Researcher: The surface this minibinder covers on allophycocyanin subunit alpha-B from Nostoc sp. is a largely hydrophobic stretch of helices and loops, bordered by polar side chains.

Target: TVISQVILQADDELRYPSSGELKSISDFLQTGVQRTRIVATLAENEKKIVQEATKQLWQKRPDFIAPGGNAYGERQRALCIRDFGWYLRLITYGVLAGDIEPIEKIGIIGVREMYNSLGVPVPGMVEAINSLKKASLDLLSSEDAAAAAPYFDYIIQAMS

Starting binder: SRELRRALERELSEIPVGLFMRMLLRKYIKESPRFTGEQFERFERGFLAFAEVNGYDPETVAAVQSIIRRLAAQ

A model of the two together, with the target as the first chain:
């Protein structure tokens, strides 16, 4: 966390935290209620969010659920639903931490390398996360949606 | 070859990976004729890193890795 990071760095330099470092901790604490509220709302509504996100994705990409598609068949659709749940949970980790670091370490390490090695876009990945983002943010107040959006956008940007 | 890539698509359909991994692997199969050796190596390295962090079972790792390597050897 930012608290641990500030303490460890200050101790490494045998000093007190700077006023800027203390400001960073204060800002983190001031948003804590908002961040936990967002996480609680998304977690409580996970199944609803994932169902809406997949519904919208299949409407935009009917080729995914047709023969030869990435999500054709009951087994493949169930794995897609599972994955949407995993990515939503990953995003809640970032929101809770107030930092994209958990998203990077847990969710997109390796995937970024795979994606970049292809040398061509895979637009379905961005479309999938956008569907998850919309379904999630629609359940939040305008202020909470604005606070949560950057964590979805981090993943989208990594796949763009 | 086209026949090999079609066979690998069928193998992939039986492997329990999710939507994003499936999209990446299918794109890898499709685009592999255009890859340099570095692209094959980066893709496998990325897959192994992701699979380790996300706790993929050894059978899934082996099956995907076999697909990756057979195309890289072509």
């Amino acid at each position: 966390t930012v608290i641990s990071q500030v303490i460890l760095q200050a101790d490494d330099e045998l000093r007190y935290p700077s006023s800027g470092e203390l400001k960073s901790i204060s800002d983190f604490l001031q948003t804590g209620v908002q961040r936990t509220r967002i996480v609680a709302t998304l977690a409580e509504n996970e199944k609803k969010i994932v169902q809406e996100a997949t519904k919208q994705l299949w409407q935009k990409r009917p080729d995914f659920i047709a023969p030869g598609g990435n999500a054709y068949g009951e087994r493949q659709r169930a794995l897609c639903i599972r994955d949407f749940g995993w990515y939503l949970r990953l995003i809640t980790y970032g929101v809770l931490a107030g930092d994209i670091e958990p998203i990077e370490k847990i969710g997109i390490i390796g995937v970024r390398e795979m994606y970049n090695s292809l040398g061509v876009p895979v637009p379905g990945m961005v479309e999938a996360i956008n569907s998850l983002k919309k379904a999630s943010l629609d359940l939040l107040s305008s202020e909470d949606a604005a606070a949560a959006a950057p964590y979805f956008d981090y993943i989208i940007q990594a796949m763009s | 070859s086209r026949e090999l890539r079609r066979a690998l698509e069928r193998e992939l359909s039986e492997i329990p990976v999710g939507l994003f991994m499936r999209m990446l692997l299918r794109k890898y199969i499709k685009e592999s004729p255009r890859f340099t050796g570095e692209q094959f190596e980066r893709f496998e390295r990325g897959f192994l890193a992701f699979a380790e962090v996300n706790g993929y079972d050894p059978e899934t790792v082996a099956a995907v890795q076999s697909i990756i390597r057979r195309l890289a050897a072509q």

Modeller: All structures and outcomes here are computed predictions, not measurements.

Researcher: What does R26S do in the binder's second helix?

Modeller: It ranks far worse than the start. Arginine hydrogen-bonds to target N70 and the G68 backbone, and serine seems too short to replace it.

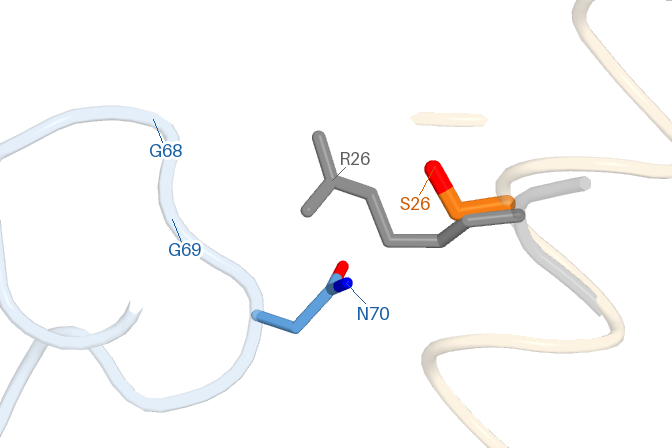
R26S beside target G68 and N70, with the old side chain gray, the new one orange and target residues blue. Each close-up shows one of several predicted models, with close polar atoms joined by dashes; the text counts only contacts that most of the models share.

Researcher: And Q39Y, in the third helix?

Modeller: The modelled interface deteriorates sharply. Tyrosine rests against target S117 but loses glutamine's hydrogen bond to that backbone, suggesting that packing is a poor substitute.

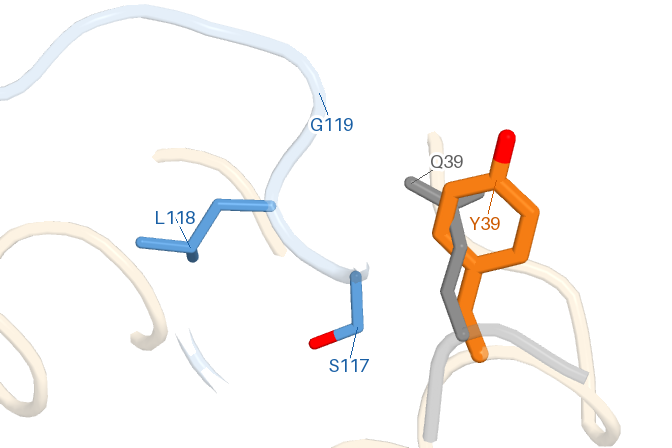
Q39Y beside target S117 and L118.

Researcher: What about L19V with K27F, both in the second helix?

Modeller: This candidate ranks far worse. Valine loses leucine's contact with target F64 while gaining A71. Phenylalanine keeps lysine's partners and adds target P123. Neither edit can be blamed alone.

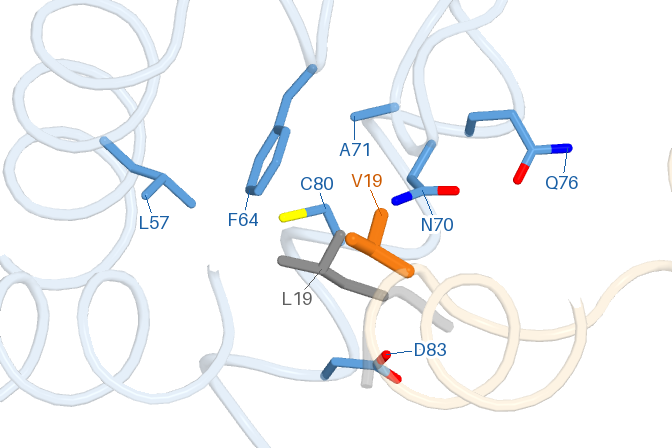
L19V among target F64, N70, A71 and C80.

Researcher: R22F with Y28L, in the same helix?

Modeller: The pair underperforms in silico. Leucine sits more snugly against target L118, but phenylalanine cannot make arginine's hydrogen bond to target Q76, which may outweigh that gain.

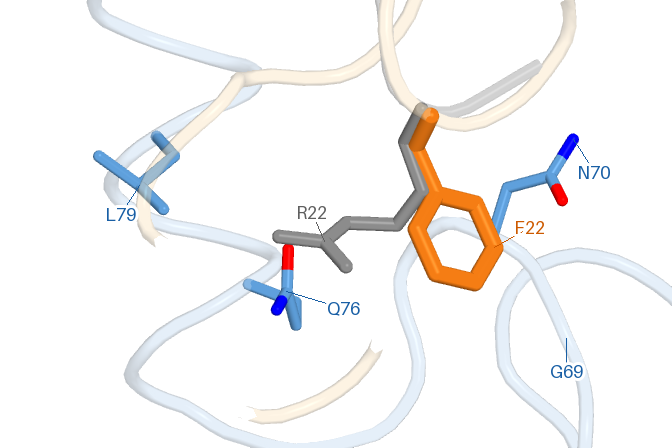
R22F near target N70 and Q76.

Researcher: How do M23W and K27L fare together?

Modeller: They rank worse. Both retain their partners around target V122, and tryptophan adds target A128. Its bulk may disturb neighbours, since binder L19 loses target F64.

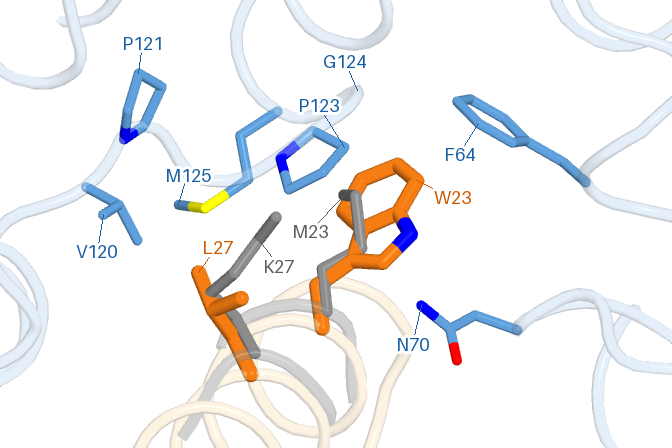
M23W and K27L near target F64, V120 and M125.

Researcher: And G46M, in the third helix?

Modeller: By the model, it is much less likely to bind. Methionine presses against target G110, E113 and M114, which glycine only skims. It may wedge the chains apart, as binder E14 loses its salt bridge to target R75.

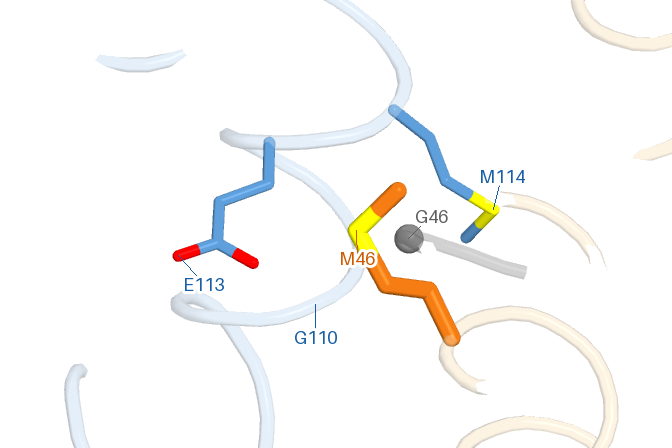
G46M facing target G110, E113 and M114.

Researcher: V53M, further along that helix?

Modeller: The ranking is essentially unchanged, so valine stays. Both side chains lie against target I106, and the extra length finds no new partner.

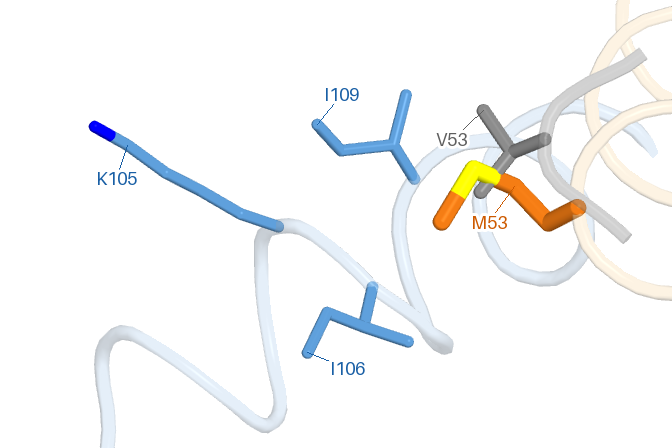
V53M near target I106 and I109.

Researcher: What about F35W, in a binder loop?

Modeller: It underperforms badly in silico. Tryptophan keeps the contact with target L118 and adds a hydrogen bond to its backbone, so local contacts don't explain this. Losses elsewhere, including binder L24 against target Y115, may contribute.

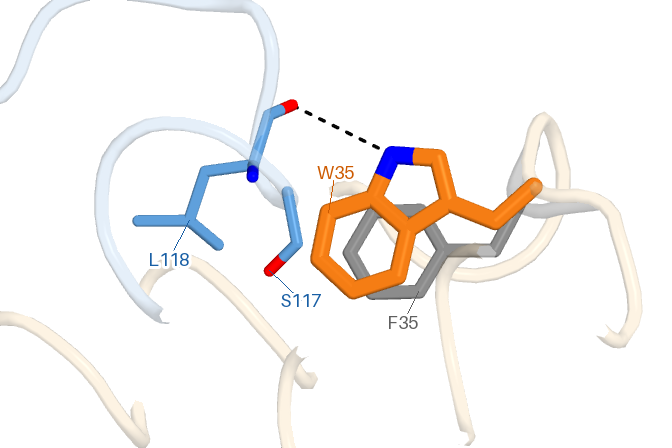
F35W beside target S117 and L118.

Researcher: And V53A?

Modeller: It ranks slightly better, replacing the start as the best design so far. Alanine gives up target I106 and only grazes I109, while binder F50 gains target M114. A smaller side chain may let the helix settle differently.

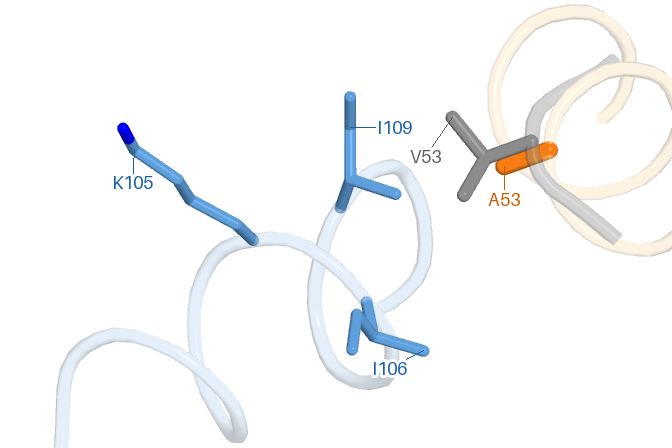
V53A near target I106 and I109.

Researcher: On that background, L19F with E31N?

Modeller: The modelled interface holds about level, and neither edit is kept. Phenylalanine retains target F64 and gains partners including L57, while asparagine loosens glutamate's contact with target V120. These effects might cancel.

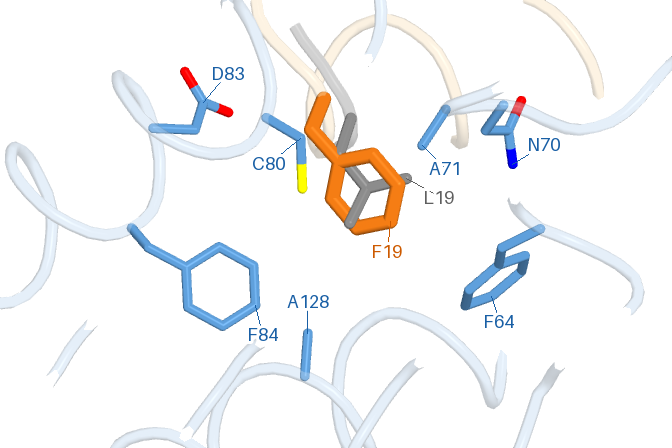
L19F among target F64, C80 and F84.

Researcher: S13E in the first helix, with N54Q in the third?

Modeller: The modelled interface improves slightly, and both carry forward. Glutamate loses serine's backbone hydrogen bond with target Q76. The longer glutamine stays against target W86 and adds a hydrogen bond to D83, a plausible but unisolated benefit.

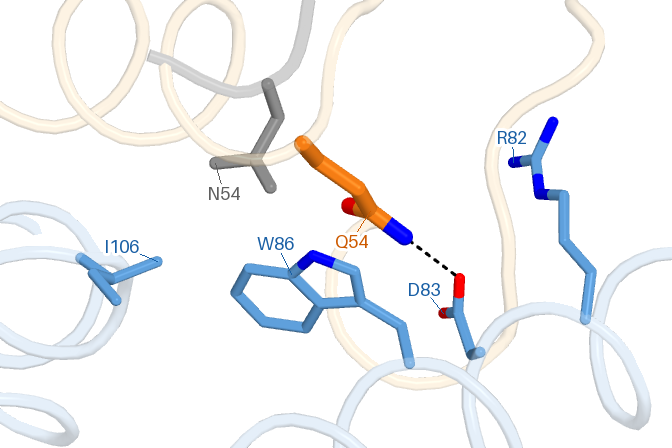
N54Q beside target D83 and W86.

Researcher: What happens with M23Y and F47W?

Modeller: They rank far below the best design so far. Tyrosine keeps methionine's partners and adds a hydrogen bond to the target's G124 backbone. Tryptophan, like phenylalanine, only brushes target M114. The added bulk may shift binder F20, which loses packing against target D83, F84 and M159.

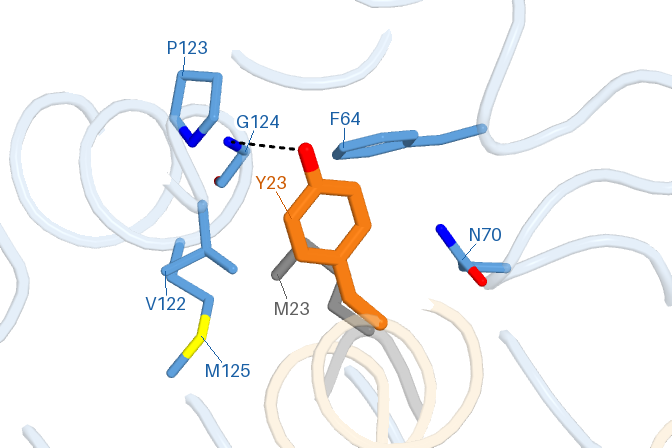
M23Y among target F64, G124 and M125.

Researcher: V17L, in the loop before the second helix?

Modeller: This candidate is less likely to bind, by the model. Leucine remains marginal to target Q76 and L79 and loses valine's faint contact with R82. Binder E14's salt bridge also disappears.

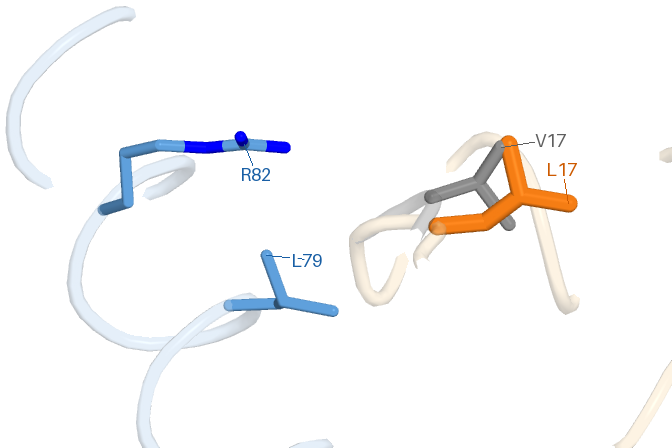
V17L near target L79 and R82.

Researcher: And V17I?

Modeller: It also ranks worse, although isoleucine keeps valine's light contacts. Both replacements cost binder F20 its contact with target F84, so extra bulk here may unsettle the adjoining helix.

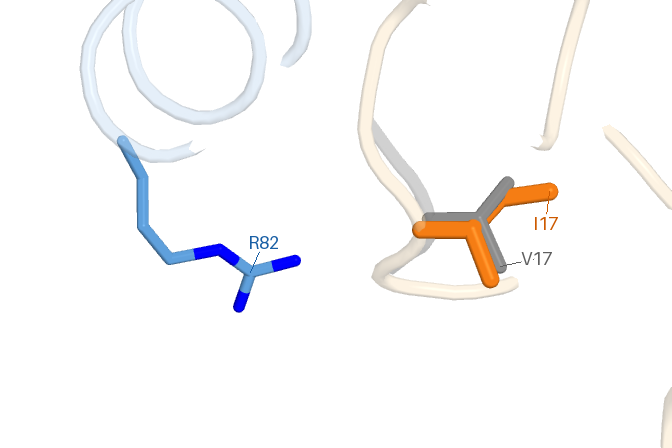
V17I beside target R82.

Researcher: How about F50L, in the third helix?

Modeller: It outperforms the best design so far in silico and is kept. Leucine covers the same target residues, W86, G110, V111 and M114. Perhaps it fits more easily, as binder F47 now settles against target M114.

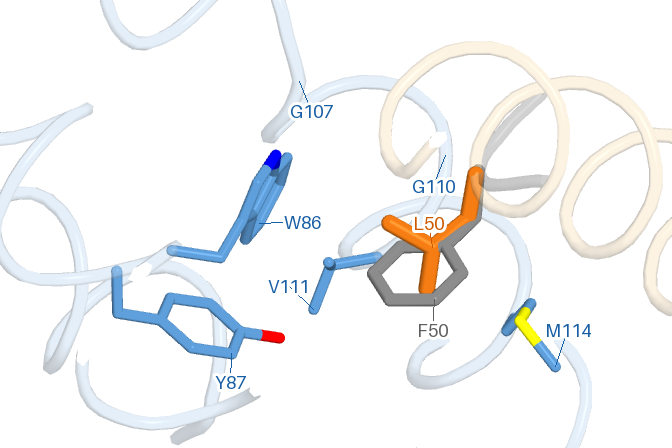
F50L among target W86, G110, V111 and M114.

Researcher: Then F20I with L50T?

Modeller: The modelled interface improves, and both are kept. Isoleucine loses target D83 but holds the hydrophobic patch of Y87, M125, A128, I129 and M159. Threonine sheds some packing, keeps target M114 and hydrogen-bonds to the V111 backbone. Its hydroxyl may suit that spot, though the two edits' contributions cannot be separated.

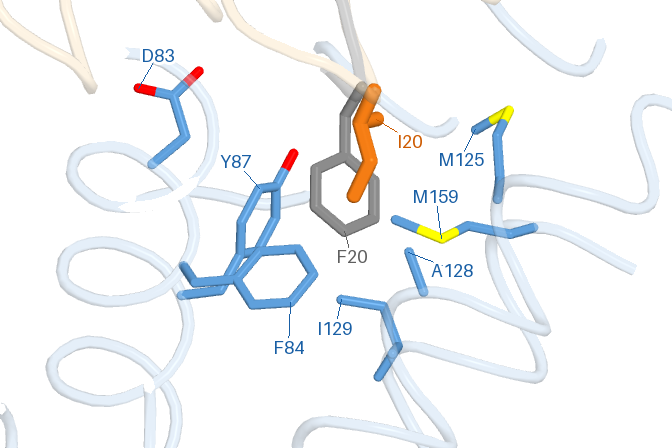
F20I among target Y87, M125, I129 and M159.

Researcher: And R26E with G46W?

Modeller: That candidate ranks far worse. Glutamate still hydrogen-bonds to target N70 but loses G68. Tryptophan, replacing glycine's glancing contacts, meets target M114 and bonds to the I109 backbone, while binder I20 loses target A128 and I129. Either edit could be responsible, given R26S and G46M.

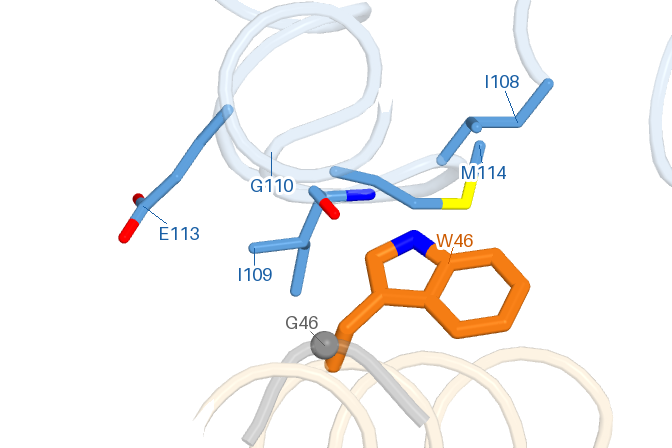
G46W near target I109 and M114.

Researcher: Which design is best overall?

Modeller: The one carrying S13E, F20I, F50T, V53A and N54Q, which ranks far better than the start.

Its sequence: SRELRRALERELEEIPVGLIMRMLLRKYIKESPRFTGEQFERFERGFLATAEAQGYDPETVAAVQSIIRRLAAQ

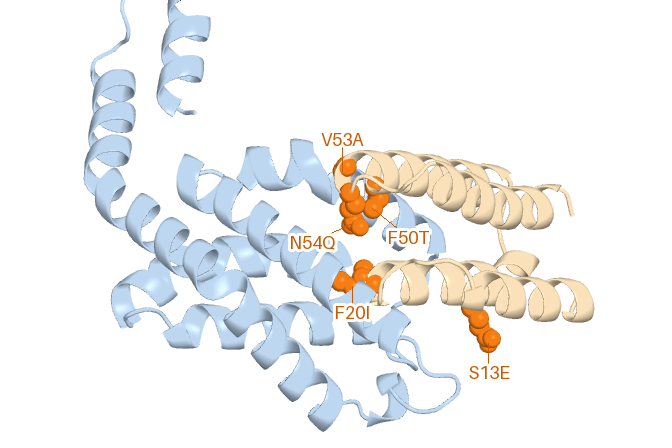
The final complex, with the target pale blue, the binder pale orange and side chains that differ from the start as orange spheres.

Researcher: What does this target want from a binder?

Modeller: The predictions favor a hydrophobic centre of moderately sized side chains, with binder L19, I20, M23 and L24 covering target F64, Y87, M114 and M125. Binder F35 and F43 cover target L118.

Around that, they favor polar side chains with reach: binder R22 to target Q76, R26 to target G68 and N70, Q39 to target S117, and R42 and R45 to target E113. Along the binder's third helix, they prefer glycine at 46, something smaller than phenylalanine at 50 and, mildly, alanine at 53.

They disfavor sacrificing the hydrogen bonds of binder R26 or Q39, and enlarging positions 17, 35 or 46. Aromatics at 23 also look unfavorable, though they appear only in paired edits. Added local contact is no sure gain when the rest of the modelled interface shifts with it.